Researcher: The starting design is a nanobody, numbered sequentially along its chain: EVQLQESGGGLVQAGGSLRLSCAASGSSISNNLVGWYRQAPGKQREVVAVILSDGSIIYVDSVKGRFTISRDNAKNTVYLQMNSLKPEDTAVYYCNVLRIGGGFIDEWGKGTLVTVSS
Its target is 4a-hydroxytetrahydrobiopterin dehydratase from Dothideomycetes: MQPKIATGEDENKVKSELEELVSSGWQLDKNEVQVAKTYHLASYRNVKFLSLEIMSRSQLKNHHPVLTTTVSSVTVHWTTHNPPGLTEKDTLMAKYCDNVAEIIGTVDPEESKKCGSAQSQI
How does the binder sit?

Modeller: All structures and outcomes here are computed predictions, not measurements. The binder lies against target helices, with CDR1 and CDR2 around target F49, E53 and R57, and CDR3 reaching target Y96, N99 and I103. Its framework touches target R45, F49 and I103.

Researcher: Take S to A at position 53, which hydrogen-bonds to target E53 and Y96, and L to E at 98, which contacts target Y96, N99, V100 and I103. Is binding about equal?

Modeller: No, predicted binding is far worse, and no reliable pose emerges. Lost hydrogen bonds or a charge among hydrophobic residues could be responsible.

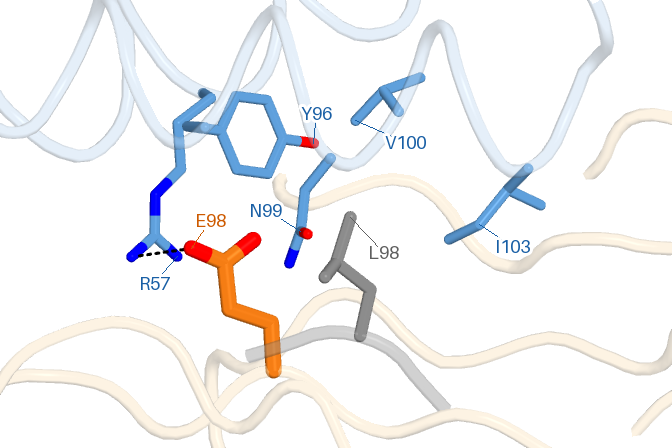
L to E at 98 near target Y96 and I103, with the old side chain gray, the new orange and target residues blue. The close-ups each come from a single predicted structure, whose polar contacts are dashed; the text counts only contacts that most of the models share.

Researcher: Would G to D at position 101, a CDR3 residue without stable target contact, strengthen the grip?

Modeller: Yes, predicted binding strengthens, making this the incumbent. The aspartate also lacks stable contacts. Binder S53 gains a hydrogen bond to target R57, so the effect may be indirect.

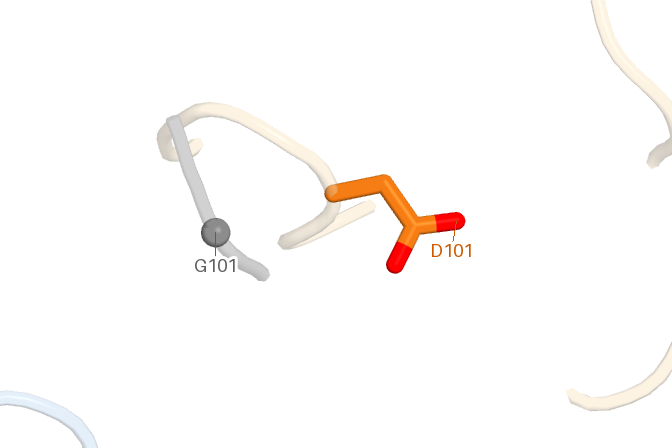
G to D at 101, with no target residue close enough to draw.

Researcher: Next come D to A at position 54, which hydrogen-bonds to target S56, and D to Q at 106, beside target E102 and I103. True or false: binding falls.

Modeller: False; predicted binding improves, and both mutations are kept. The pose shifts, and binder A54 meets target L52 and forms a backbone hydrogen bond with target E53. Binder Q106 grazes target N99. Removing repulsion from target E102 may contribute.

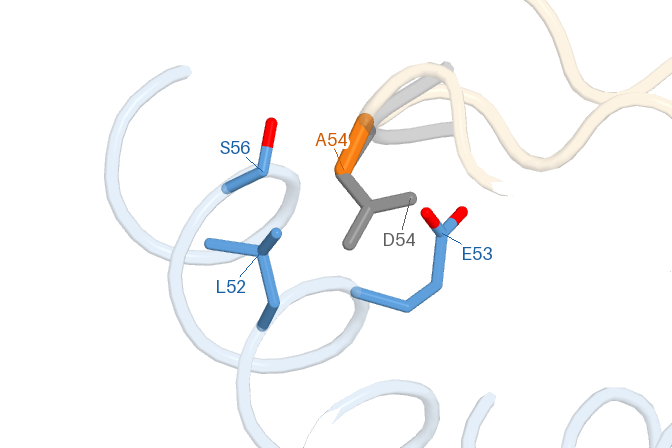
D to A at 54 near target L52, E53 and S56, with the old binder overlaid on the new pose.

Researcher: Consider I to V at position 58, against target F49, I103 and I104, with F to M at 104, against target L92, K95, Y96 and N99. Is recognition compromised?

Modeller: No, predicted recognition is about the same, and the incumbent stays. Of those contacts only target L92 is lost, suggesting both hydrophobic replacements fit adequately.

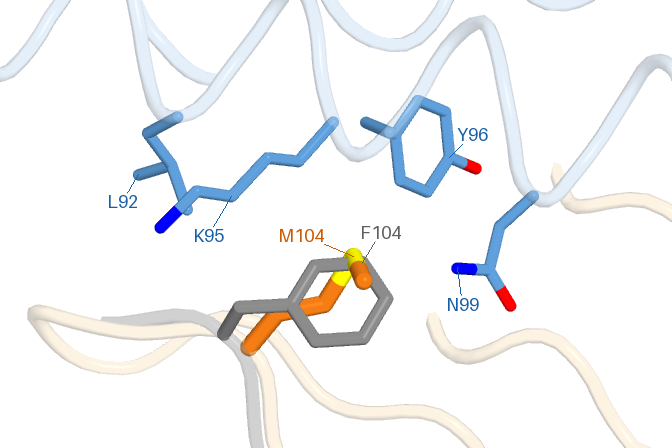
F to M at 104 near target L92, K95, Y96 and N99.

Researcher: Explain the effect of N to T at position 32, which grazes target R57, with S to R at 53, which hydrogen-bonds to target E53.

Modeller: Predicted binding erodes sharply, leaving no trustworthy pose. Arginine may crowd the site or repel target R57, though neither mutation is isolated.

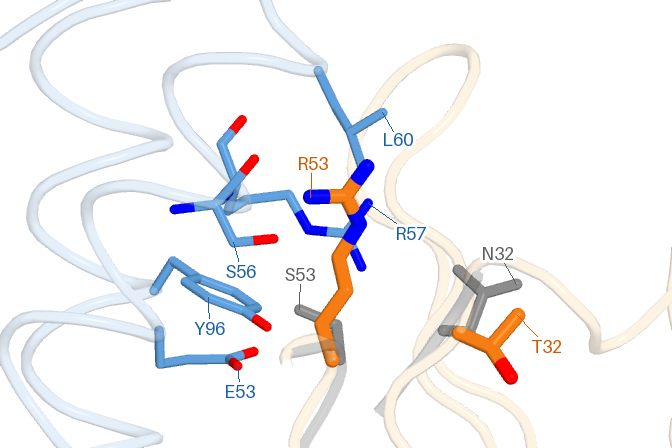
S to R at 53 and N to T at 32, overlaid on the earlier pose near target E53 and R57.

Researcher: Is binding lost with L to Y at position 33, touching target I103, and I to L at 100, touching target R57, K61, L92 and Y96?

Modeller: Yes, modelled binding declines steeply. The pose shifts, and tyrosine hydrogen-bonds to target E53 and Y96, but leucine retains only target Y96. The new bonds apparently cannot repay the lost packing.

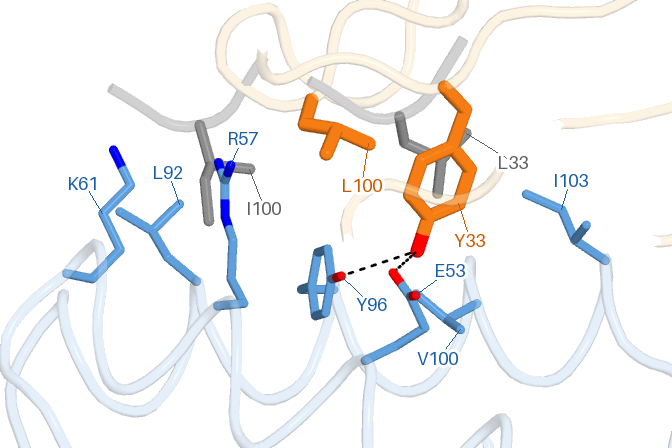
L to Y at 33 and I to L at 100 near target E53, K61 and Y96.

Researcher: Take I to L at position 57, which brushes target F49, and L to F at 98, resting on target Y96 and N99. Does this roughly match the incumbent?

Modeller: No, it is predicted to bind far worse. Binder L57 still brushes target F49, while binder F98 loses target Y96. The rigid ring may fit poorly against this helix.

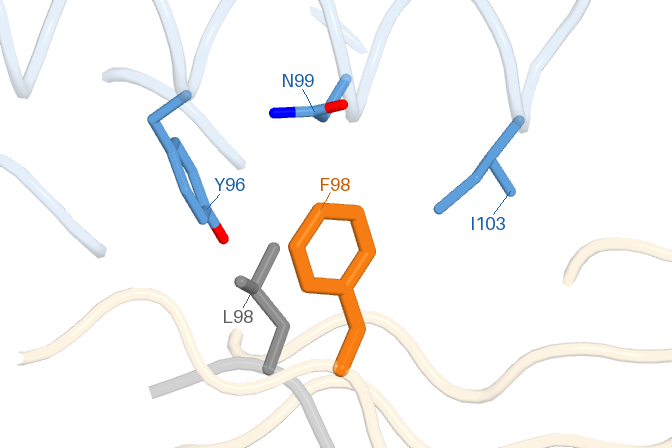
L to F at 98 near target Y96, N99 and I103.

Researcher: Would D to W at position 101 and Q to S at 106 tighten the grip? The old residues skim target K61 and N99, respectively.

Modeller: No, the predicted grip weakens greatly. Neither replacement holds a contact, and binder L98 loses target N99. Tryptophan may add hydrophobic bulk with nowhere to bury it.

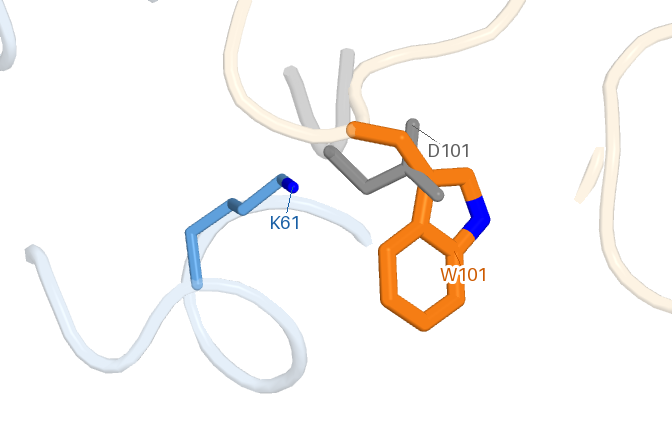
D to W at 101 near target K61.

Researcher: Now S to T at position 53, hydrogen-bonded to target E53, and F to V at 104, against target L92, K95, Y96 and N99. True or false: this binds less well.

Modeller: False; it is predicted to bind better and becomes the incumbent. Threonine keeps those bonds, adds one to target R57 and packs against target S56, while valine retains the phenylalanine's partners. Threonine's methyl may help orient its hydroxyl, but either mutation could contribute.

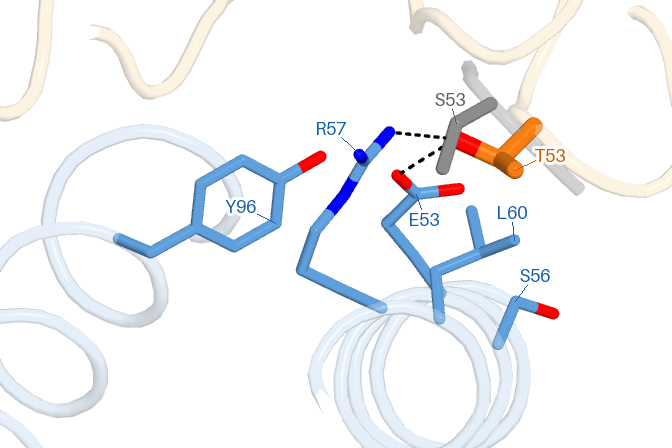
S to T at 53 near target E53, S56 and R57.

Researcher: Does recognition suffer with N to H at position 32, grazing target R57, and V to G at 104, against target L92, K95, Y96 and N99?

Modeller: Yes, predicted recognition suffers badly, and the pose shifts. Histidine holds no contact, and glycine makes only a backbone hydrogen bond to target N99. Lost packing and a floppier loop are plausible causes.

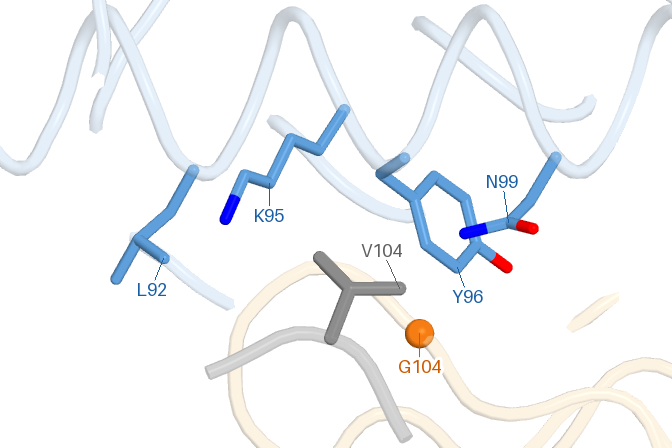
V to G at 104 near target L92, K95, Y96 and N99.

Researcher: What follows from N to Y at position 31, whose backbone bonds to target R57, and T to E at 53, which contacts target E53, S56 and R57?

Modeller: Computed binding erodes severely. Tyrosine loses the backbone bond. Glutamate forms a salt bridge with target R57 and a hydrogen bond to target Y96, but sits near target E53, where repulsion may offset those gains.

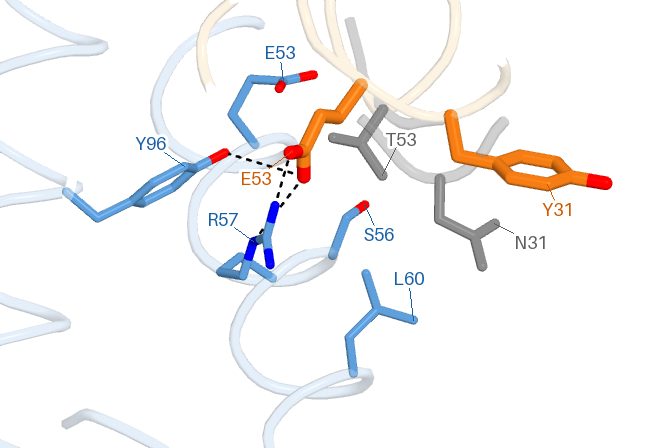
T to E at 53 and N to Y at 31 near target E53, R57 and Y96.

Researcher: Is binding lost with L to N at position 33, against target E53, V100 and I103, and L to G at 98, against target Y96 and N99?

Modeller: Yes, predicted binding drops sharply. Asparagine only skims the surface and glycine has no lasting contact, probably leaving this largely hydrophobic patch poorly covered.

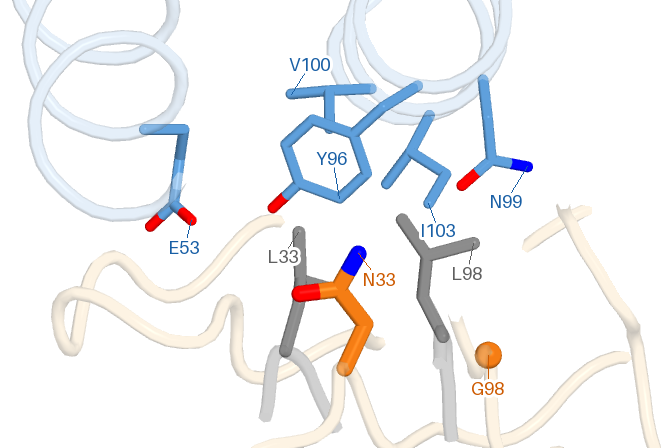
L to N at 33 and L to G at 98 near target Y96, V100 and I103.

Researcher: Take T to W at position 53, bonded to target E53 and R57, and I to V at 58, touching target F49 and I122. Is binding about equal?

Modeller: No, predicted binding is worse. Valine touches target F49 and I104. Tryptophan lies against target S56, R57 and L60 and keeps the backbone bond, but losing the hydroxyl's bonds probably costs more than that packing returns.

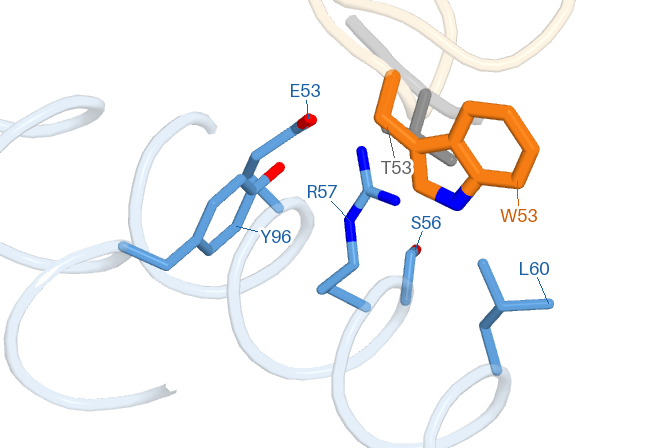
T to W at 53 near target S56, R57 and L60.

Researcher: Would I to L at position 57 alone, where the binder brushes target F49, strengthen the grip?

Modeller: No, predicted binding stays roughly level, and the incumbent remains. The light contact persists. This suggests phenylalanine at binder position 98 drove the earlier paired loss.

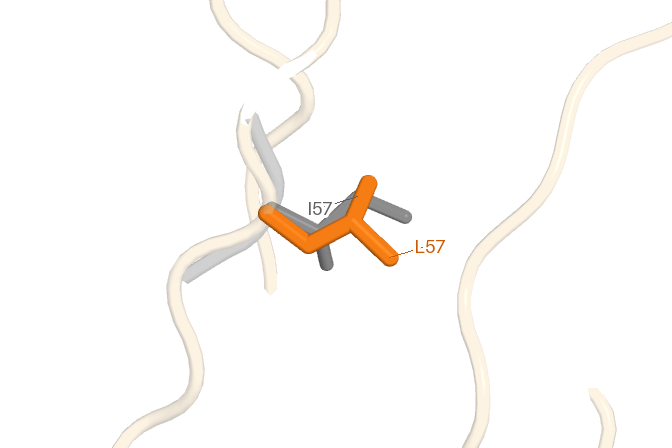
I to L at 57, with no target residue near enough to show.

Researcher: Consider I to L at position 100, against target R57, K61, L92 and Y96, with V to L at 104, against target L92, K95, Y96 and N99. True or false: binding falls.

Modeller: True, predicted binding is weaker. Binder L100 keeps its partners and adds a backbone bond to target K61, but binder L104 loses target L92 and N99. Side-chain shape seems to matter alongside hydrophobicity.

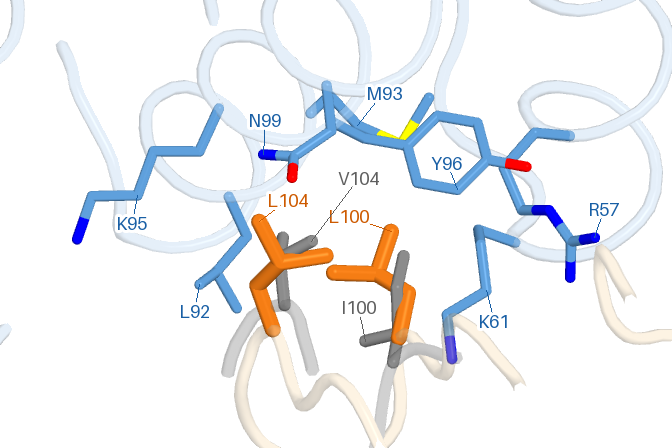
I to L at 100 and V to L at 104 near target K61, L92 and Y96.

Researcher: Is recognition compromised by N to W at position 32, skimming target R57, with L to H at 98, resting on target Y96 and N99?

Modeller: Yes, predicted recognition is heavily compromised. Tryptophan finds no stable partner. Histidine hydrogen-bonds to target N99 but loses target Y96, again suggesting that leucine's packing matters.

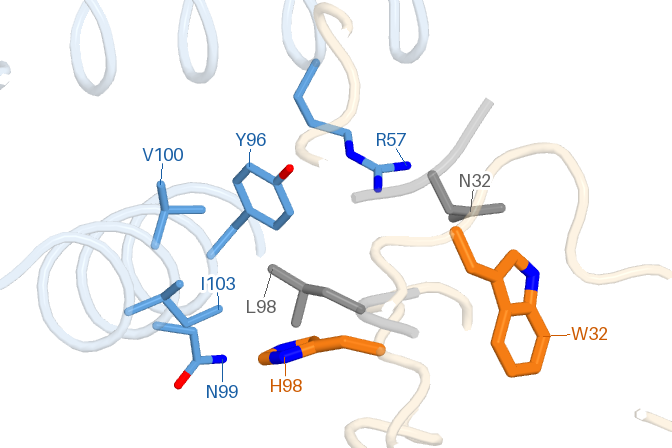
L to H at 98 and N to W at 32 near target R57, Y96 and N99.

Researcher: Explain the effect of T to R at position 53 alone, replacing the hydroxyl bonded to target E53 and R57.

Modeller: It erodes predicted binding. Arginine keeps the backbone bond, hydrogen-bonds to target S56 and touches target L60, but brings positive charge near target R57. Repulsion and the missing hydroxyl are likely causes.

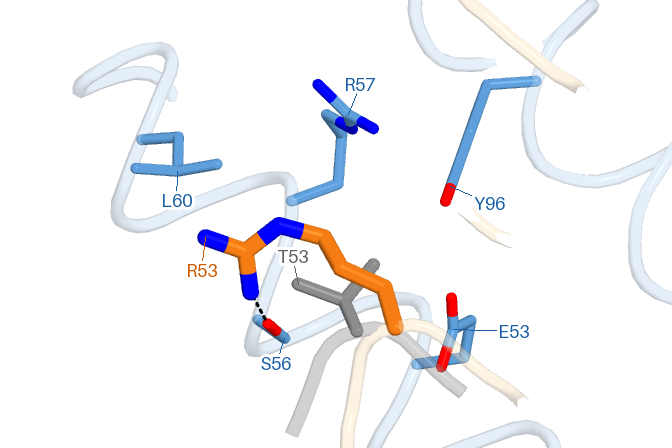
T to R at 53 near target E53, S56, R57 and L60.

Researcher: Which design is best overall?

Modeller: The incumbent carrying T53, A54, D101, V104 and Q106, which has a confidently modelled interface and is predicted to bind far better than the start: EVQLQESGGGLVQAGGSLRLSCAASGSSISNNLVGWYRQAPGKQREVVAVILTAGSIIYVDSVKGRFTISRDNAKNTVYLQMNSLKPEDTAVYYCNVLRIDGGVIQEWGKGTLVTVSS

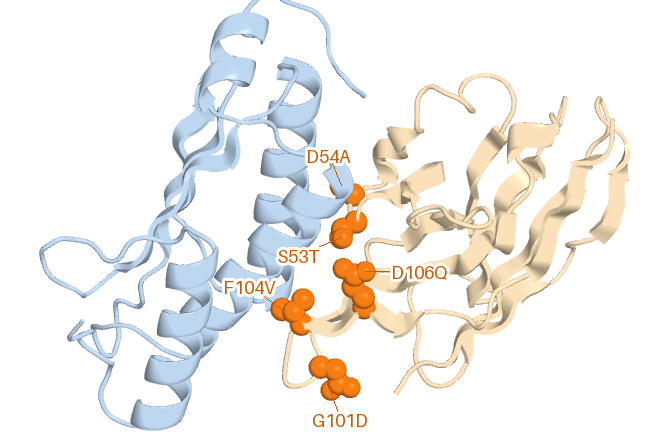
The final complex, with the target pale blue, the binder pale orange and side chains changed from the start as orange spheres.

Researcher: What does this target want from a binder?

Modeller: The predictions favor a small hydroxyl side chain at binder position 53, bridging target E53 and R57, with the backbone of binder N31 also holding that arginine. They favor hydrophobic coverage of the helices: binder L33 on target V100 and I103, binder L98, I100 and V104 around target Y96, and binder L52 and I58 on target F49. Aspartate suits binder position 101, and the uncharged pair A54 and Q106 fares better than two aspartates.

They disfavor bulky or charged residues at binder position 53, replacing the leucines at 33 and 98, and glycine at packing positions. Most mutations came in pairs, so these individual preferences remain inferences.